The target is VacJ from Oceanospirillales, possibly just one domain of it, and the binder is a 94-residue minibinder.

Target sequence: MKLINRSGFAVLPRQPFVDWASQQQDELNQPMSLDEHRAEGSVYLTEEFHSETDVSQQLALHYENIFANELAAWDEFGDHWPQNRTLELFLQWFDVTPQVLAVDLLQTPLMLAPLED

Starting binder: REHLKYREVVAALSSPEGIERLIERLEKIKAKNPGSDLPEIIIQQLRFVQETGAAKDPRVVRLIARLLRKLVRPFKDQPEVIELLRFMKDVANQ

Predicted starting complex, target first:
Amino acid sequence: MKLINRSGFAVLPRQPFVDWASQQQDELNQPMSLDEHRAEGSVYLTEEFHSETDVSQQLALHYENIFANELAAWDEFGDHWPQNRTLELFLQWFDVTPQVLAVDLLQTPLMLAPLED
Amino acid sequence: REHLKYREVVAALSSPEGIERLIERLEKIKAKNPGSDLPEIIIQQLRFVQETGAAKDPRVVRLIARLLRKLVRPFKDQPEVIELLRFMKDVANQ
Repeated sequence: MKLINRSGFAVLPRQPFVDWASQQQDELNQPMSLDEHRAEGSVYLTEEFHSETDVSQQLALHYENIFANELAAWDEFGDHWPQNRTLELFLQWFDVTPQVLAVDLLQTPLMLAPLED
Repeated sequence: REHLKYREVVAALSSPEGIERLIERLEKIKAKNPGSDLPEIIIQQLRFVQETGAAKDPRVVRLIARLLRKLVRPFKDQPEVIELLRFMKDVANQ
């Protein structure tokens, strides 16, 4: 196993995100339940946390990008995204759990893809 | 603007031939984009689907759709990506 020089956030949707996502369906999608959404949550890697201040700073720095990435999964071009995407709104829509250590359990090198727009 | 729709992904994954044709197009994108592992990540998911028949699992289909959308967005102007989008739209209209 390999230690990665990253901390991160486990991000799981809350009911407001799920309600919004259900409005973005195309014809072939079935509505997903809260439990189904939460089973497909994401991990976002950040700079390492050495204190609670680091957690707050990394969240403030990255929450907009996290929010946009989650919204883009359901509304790719942003036509129906909430307009005022504050940290307060983000925390109403997502459960965000800080994680201090990231460990890769595999032997093979990570594959990486830039997602810059 | 071109949207990659969920139903287009479902259609492409509905047959072994569709999956193989999608892999072929992703190999071209991989060759043109050595700085990104995203084409290979998607190819590995598609090979998993071929080997296991997992195309019926909506979680797997959603993952592949999400990855394909991430591929298309930063490389939308490359001819190989434009060709991929045309292929997927054509399959869905059959």

The site on the target combines helical residues, including Glu40, Glu70 and Ala73, with loops bearing Leu28, Glu76, Phe77 and the stretch from Met111 to Leu115. All structures and outcomes here come from comparing computed models, and none is measured. Each trial makes replacements in the parent, the best binder so far, beginning with the starting sequence.

Binder His3, in the N-terminal loop, rests on target Phe77, and Ile41 in helix 3 rests on target Met111. Do p.His3Gln and p.Ile41Arg together improve binding? No, the prediction is a large regression, and the parent stays. The variant has no reliable placement on the target. A charge beside greasy Met111 may be costly, though either replacement could be responsible.

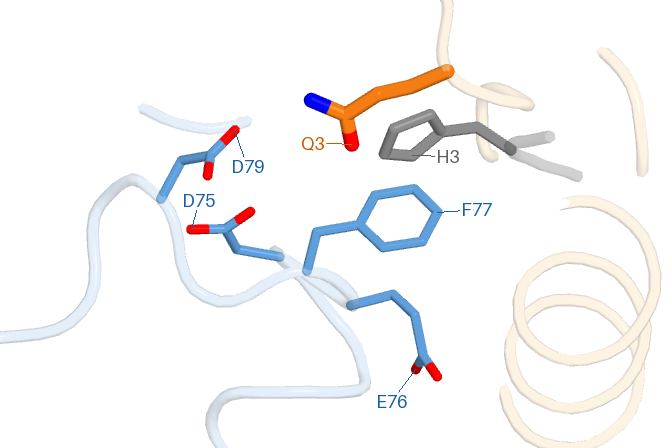
Binder p.His3Gln near target Glu76 and Phe77, with the old side chain gray, the new one orange and target residues blue. The close-ups each come from a single predicted structure, whose polar contacts are dashed; the description keeps to bonds found in a majority of the models.

Binder Leu4, in the same loop, grazes target Glu76, while Arg66 in helix 4 forms a salt bridge with target Glu70 and lies against Ala73. Would p.Leu4Tyr with p.Arg66Thr be a step backward? Yes, predicted binding worsens greatly, and both are dropped. No dependable pose emerges. Short, neutral threonine cannot make the salt bridge, which is one plausible cause.

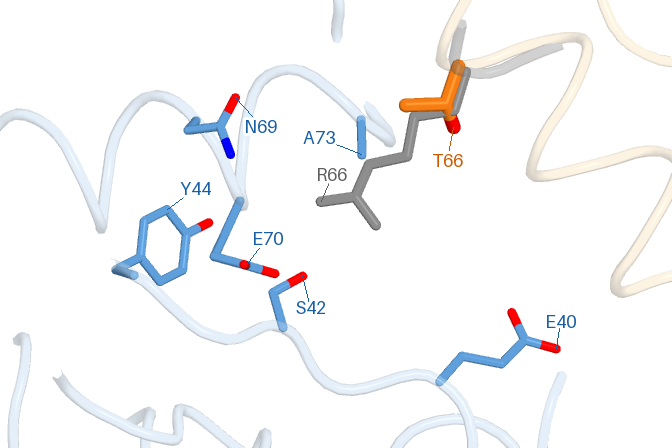
Binder p.Arg66Thr with target Glu40, Glu70 and Ala73.

Binder Tyr6 in helix 1 leans on target Leu28, and loop residue Gly35 just brushes target Pro114. Where does a variant with p.Tyr6Arg and p.Gly35Leu land relative to the parent? Far below it in the prediction. The binder shifts: Arg6 only skims target Ala73 and Glu76, Leu35 finds no lasting partner, and binder Gln44 leaves target Met111. Losing the Leu28 contact or glycine's flexibility could be to blame.

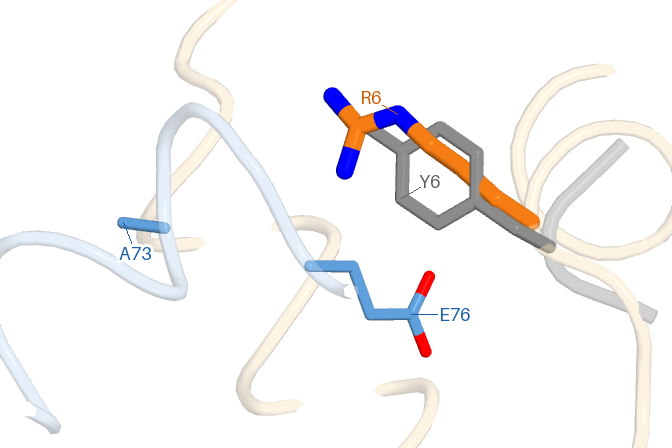
Binder p.Tyr6Arg with target Ala73 and Glu76.

Binder Asp37 in helix 3 sits against target Met111 and Leu112, hydrogen bonding to the Leu112 main chain, partly through its own backbone. Arg62 in helix 4 touches target Met32 and pairs with Glu40. Would you expect p.Asp37Glu and p.Arg62Tyr to help engagement? No, they are predicted to hinder it badly, leaving no trustworthy pose. Glutamate preserves the charge at 37, so the lost charge at 62 is the likelier suspect.

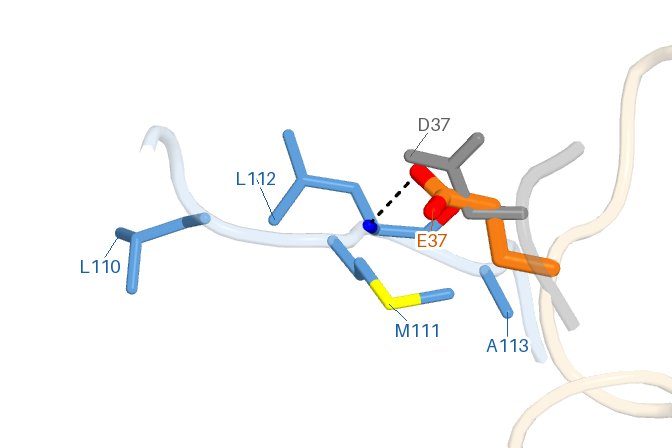
Binder p.Asp37Glu with target Met111, Leu112 and Ala113.

In binder helix 4, Arg59 forms a salt bridge with target Glu40, and Arg66 with target Glu70. Can p.Arg59Met plus p.Arg66His out-bind the parent? No, the modelled variant falls far short. Met59 still touches Glu40 and His66 touches target Ala73, but the salt bridges vanish, as does binder Gln44's contact with target Met111. This acidic surface seems to want charge as well as contact.

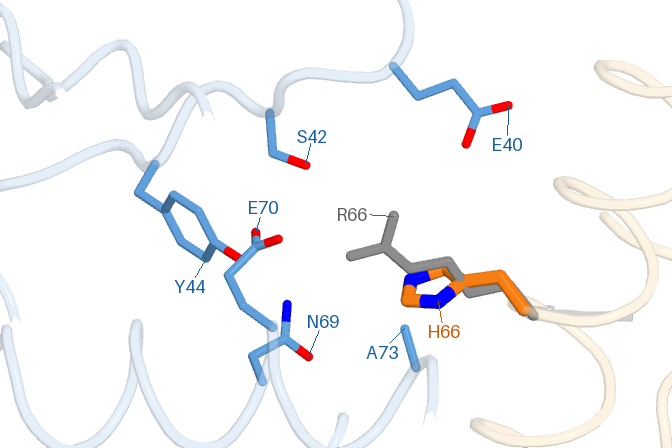
Binder p.Arg66His with target Glu40, Glu70 and Ala73.

Binder His3 still lies on target Phe77, and Arg66 on target Glu70 and Ala73. Would a variant carrying p.His3Tyr and p.Arg66Gln outcompete the parent? No, it is predicted to lose. Tyr3 keeps the Phe77 contact, but Gln66 holds nothing steadily, and binder Arg1 loses its salt bridge to target Asp79. A neutral amide appears a poor substitute for arginine here.

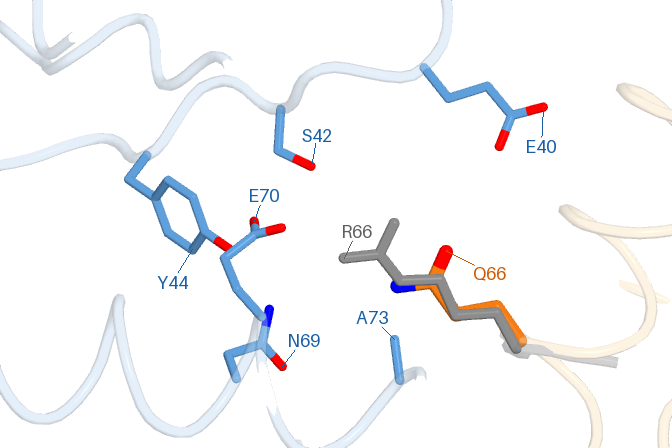
Binder p.Arg66Gln with target Ser42, Glu70 and Ala73.

Beside binder Asp37, which holds target Met111 and Leu112, Leu38 in helix 3 packs against target Ala113. Do p.Asp37Glu and p.Leu38His represent an improvement? No, a large computed regression, so the starting binder remains the parent. The pose moves, and His38 touches Ala113 and Pro114, hydrogen bonding to the latter's backbone. Glu37 still bonds to Leu112, but no longer backbone to backbone, and binder Gln44 leaves Met111. The new contacts apparently fail to repay the disturbance.

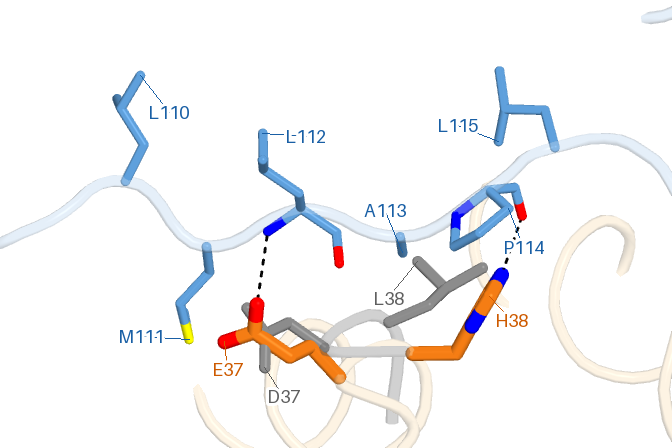
Binder p.Asp37Glu and p.Leu38His with target Met111 through Leu115.

Binder Arg25 in helix 2 has no consistent target contact, while Lys70 in helix 4 hydrogen bonds to target Asn69 and touches Leu115. Would p.Arg25Gln with p.Lys70His be a step backward? No, a predicted step forward, and this variant becomes the parent. Gln25 stays off the interface, and His70 keeps Leu115 without the Asn69 bond. Binder His3 and Leu4 now engage target Glu76, and binder Arg66 bonds to the backbone of target Glu40. Less charge beside Leu115 may help, though neither replacement is tested alone.

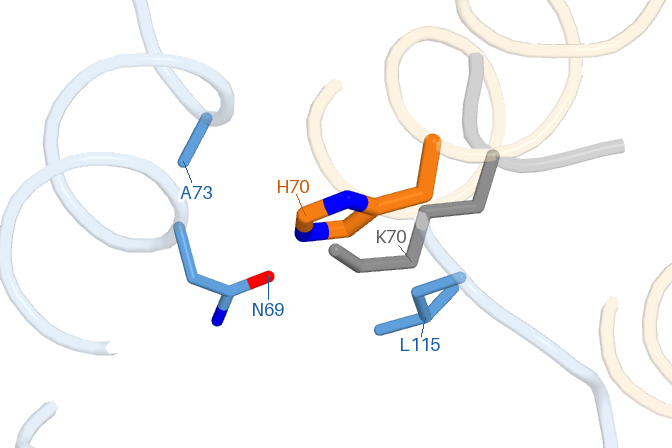
Binder p.Lys70His with target Asn69, Ala73 and Leu115.

Binder Arg7 in helix 1 lies at the fringe of target Asp26 and Glu27, and Asp37 retains its hydrogen bonds to target Leu112. Where does p.Arg7Lys with p.Asp37Ile land? Far below the parent in the models. Lys7 gains target Asp26 and Leu28, and binder His70 gains target Ala73. Ile37 touches target Met111 and Ala113 but makes no bond to Leu112, while binder Ile41 and Gln44 leave Met111. Those hydrogen bonds probably help seat helix 3.

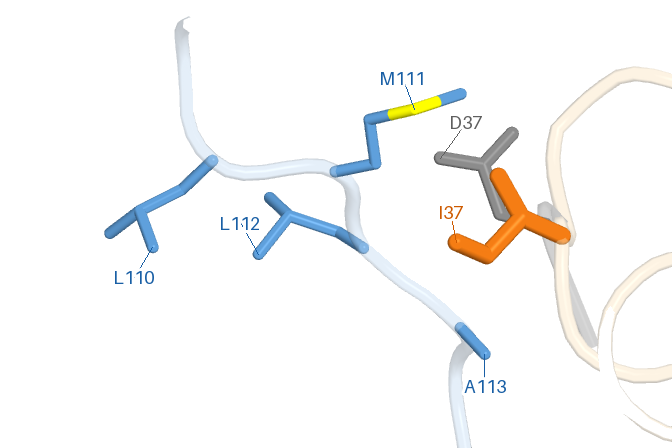
Binder p.Asp37Ile with target Met111, Leu112 and Ala113.

In the current parent, Tyr6 makes a backbone hydrogen bond with target Asp26 and touches Asn29, while His70 rests on target Leu115. Would you expect p.Tyr6His and p.His70Met to help? Yes, predicted engagement improves, and both are carried forward. His6 settles on target Leu28, Met70 keeps Leu115, and binder Arg66 gives up its bond to the target Glu40 backbone. Flexible, nonpolar methionine is a natural partner for leucine, but the contacts alone do not explain the gain.

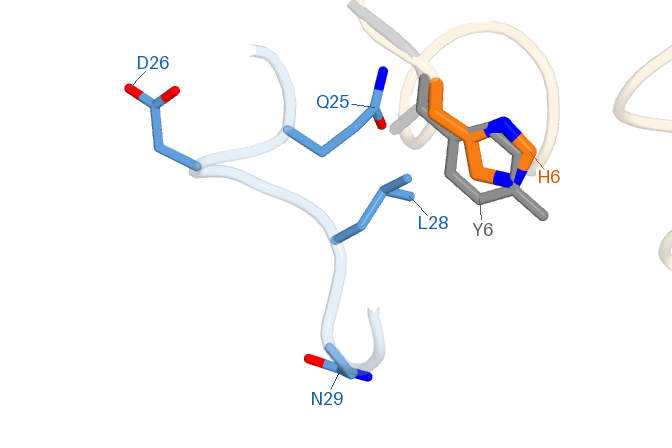
Binder p.Tyr6His with target Asp26, Leu28 and Asn29.

Binder Arg1 lies on target Phe77, bonds to its backbone and pairs with Asp79; Arg62 touches target Met32 and pairs with Glu40. Can p.Arg1Glu plus p.Arg62Phe out-bind the parent? No, predicted binding falls far short. Neither new residue keeps a stable contact, and binder His3 loses its bond to target Asp75 and its packing on Asp79. Both replacements remove positive charge facing acidic residues, and Glu1 may add repulsion.

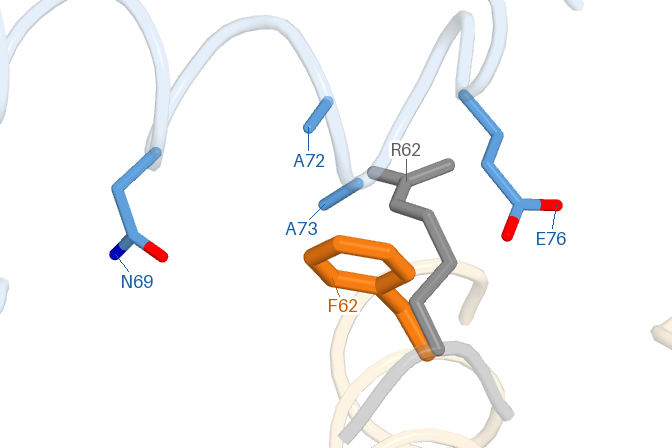
Binder p.Arg62Phe with target Asn69, Ala72, Ala73 and Glu76.

Binder Arg66 now bonds to target Ser42 as well as meeting Glu70 and Ala73. Arg69, a turn along helix 4, bonds to the target Ala73 backbone and forms a salt bridge with Glu76. Would p.Arg66Phe with p.Arg69Lys outcompete the parent? No, it is expected to lose heavily. Phe66 retains only Ala73, and Lys69 keeps the backbone bond and Glu76 packing without the salt bridge. Binder Met70 and Arg73 gain target Ala72, while Arg73 leaves Trp81. Extra packing seems not to offset the lost polar contacts.

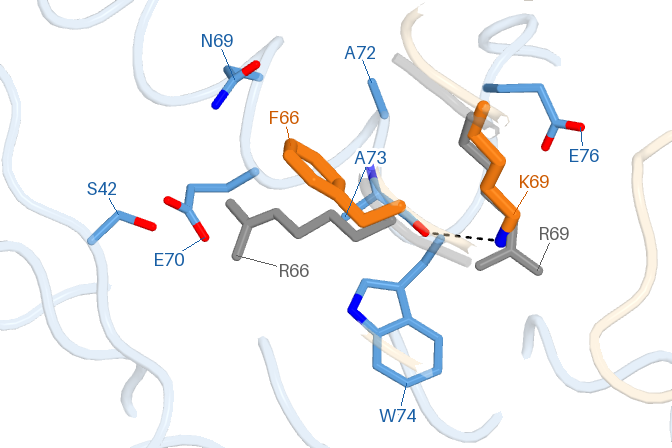
Binder p.Arg66Phe and p.Arg69Lys with target Ser42, Glu70, Ala73 and Glu76.

Binder Gly35 remains at the edge of target Pro114, and Arg69 spans target Ala73 and Glu76. Do p.Gly35Val and p.Arg69His improve binding? No, the models show a large regression. Val35 merely grazes target Leu112 and Pro114, and His69 keeps only a hydrogen bond to Glu76. Binder Arg1 and His3 also lose contacts along the target's Asp75 to Phe77 stretch. Histidine may lack the necessary reach and charge, or valine may strain the loop.

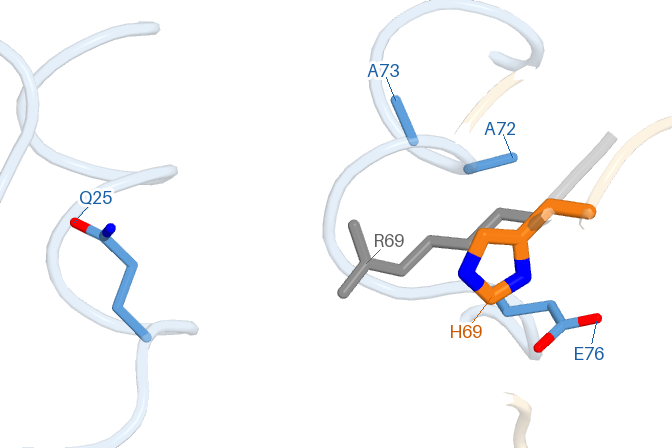
Binder p.Arg69His with target Ala72, Ala73 and Glu76.

Binder Lys5, in the N-terminal loop, has no regular partner, and Pro74 in helix 4 only brushes target Asp117. Would p.Lys5Tyr with p.Pro74Val be a step backward? No, it is a computed step forward and gives a new parent. Tyr5 packs against target Asp26 and Val74 against Leu115. Binder His6 gains target Asn29 and Arg73 gains Ala72, although His3 lets go of target Asp75, Phe77 and Asp79. Both nearly idle positions now supply packing, which may account for the gain.

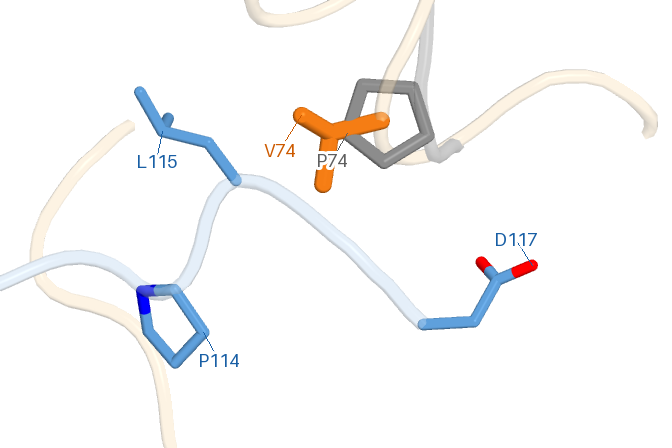
Binder p.Pro74Val with target Pro114, Leu115 and Asp117.

Binder His6 touches target Asn29, and Gln44 in helix 3 touches target Met111. Where does p.His6Leu with p.Gln44Ala land? On par with the parent in the prediction, so neither is kept. Leu6 hardly reaches Asn29, and Ala44 has no steady contact. These contacts look dispensable, suggesting that Gln44's departure in earlier trials was more symptom than cause.

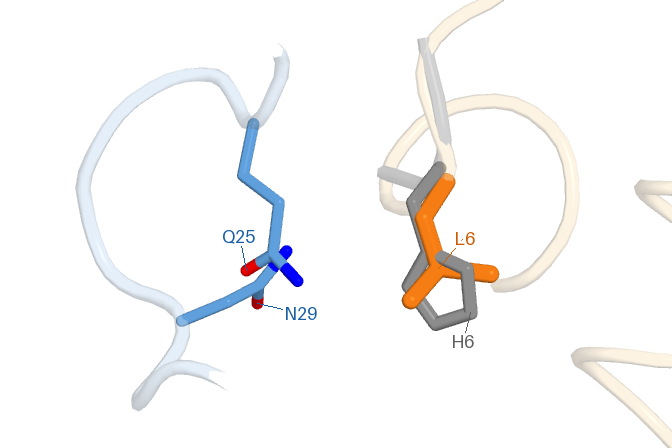
Binder p.His6Leu with target Gln25 and Asn29.

Binder Arg59 by now only grazes target Glu40, as does loop residue Lys76 at target Phe77. Would you expect p.Arg59His and p.Lys76Leu to help? No, predicted engagement seems unaffected, and the parent stands. His59 hydrogen bonds to Glu40 and Leu76 packs on Phe77, yet these contacts bring no evident benefit. Arginine at 59 appears optional in this parent.

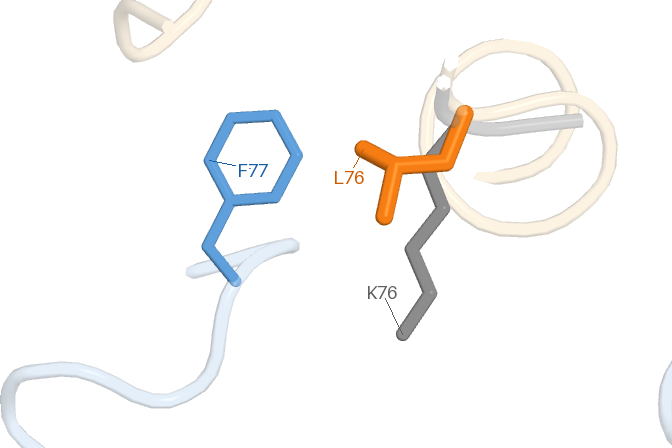
Binder p.Lys76Leu with target Phe77.

Binder Arg1 rests on target Phe77, and Asp37 holds target Met111 and Leu112. Can p.Arg1Lys plus p.Asp37Glu out-bind the parent? No, they tie in the models and are not adopted. Both new residues preserve the old contacts, including the backbone pairing with Leu112, and binder Glu40 gains target Met111. Glutamate is thus tolerated at 37 here, suggesting that its earlier losses owe more to the accompanying replacements or the different parent.

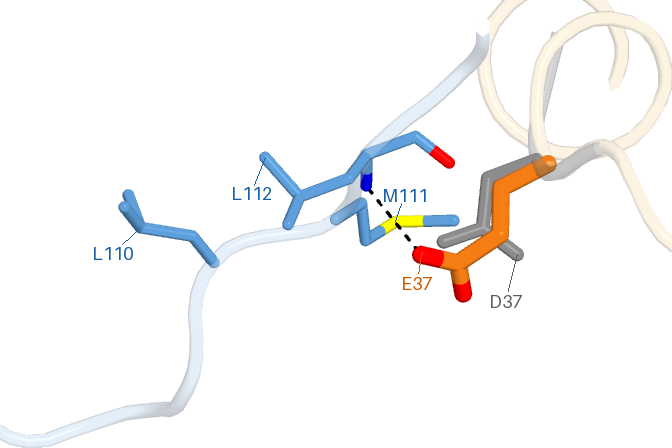
Binder p.Asp37Glu with target Leu110, Met111 and Leu112.

The best design overall differs from the start by p.Lys5Tyr, p.Tyr6His, p.Arg25Gln, p.Lys70Met and p.Pro74Val. It is predicted to bind far better than the starting binder, with a confidently modelled interface.

Final binder: REHLYHREVVAALSSPEGIERLIEQLEKIKAKNPGSDLPEIIIQQLRFVQETGAAKDPRVVRLIARLLRMLVRVFKDQPEVIELLRFMKDVANQ

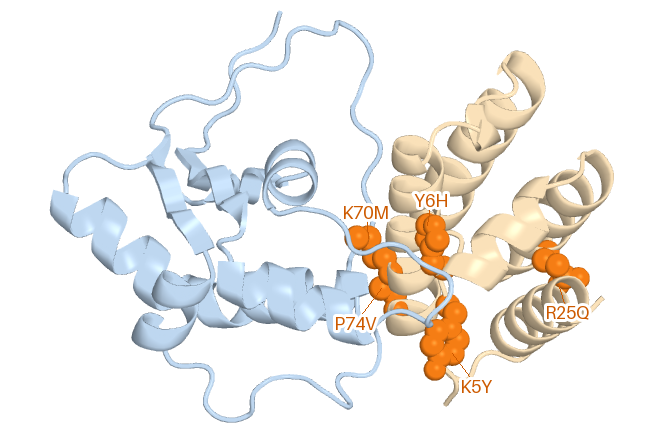
The final complex, with the target pale blue, the binder pale orange and side chains that differ from the start as orange spheres.

For this target, the predictions favor long, positive side chains along binder helix 4: Arg62 facing target Glu40, Arg66 facing Glu70 and Ser42, and Arg69 and Arg73 facing Glu76 and the nearby backbone. Every variant replacing Arg62, Arg66 or Arg69 fares worse, although each also carries another replacement.

They also favor nonpolar residues at binder 70 and 74 against target Leu115, aspartate or glutamate at binder 37 with the hydrogen bonds to target Leu112 intact, and nonpolar packing from binder Ile41 on target Met111. At the binder's N-terminus, arginine or lysine at 1 suits target Phe77, while Tyr5 and Arg7 meet target Asp26. Binder positions 6, 44, 59 and 76 allow some latitude. On this paired evidence, avoid removing the central arginines, making position 1 acidic, putting isoleucine at 37 or arginine at 41, and replacing Gly35 with a bulky residue.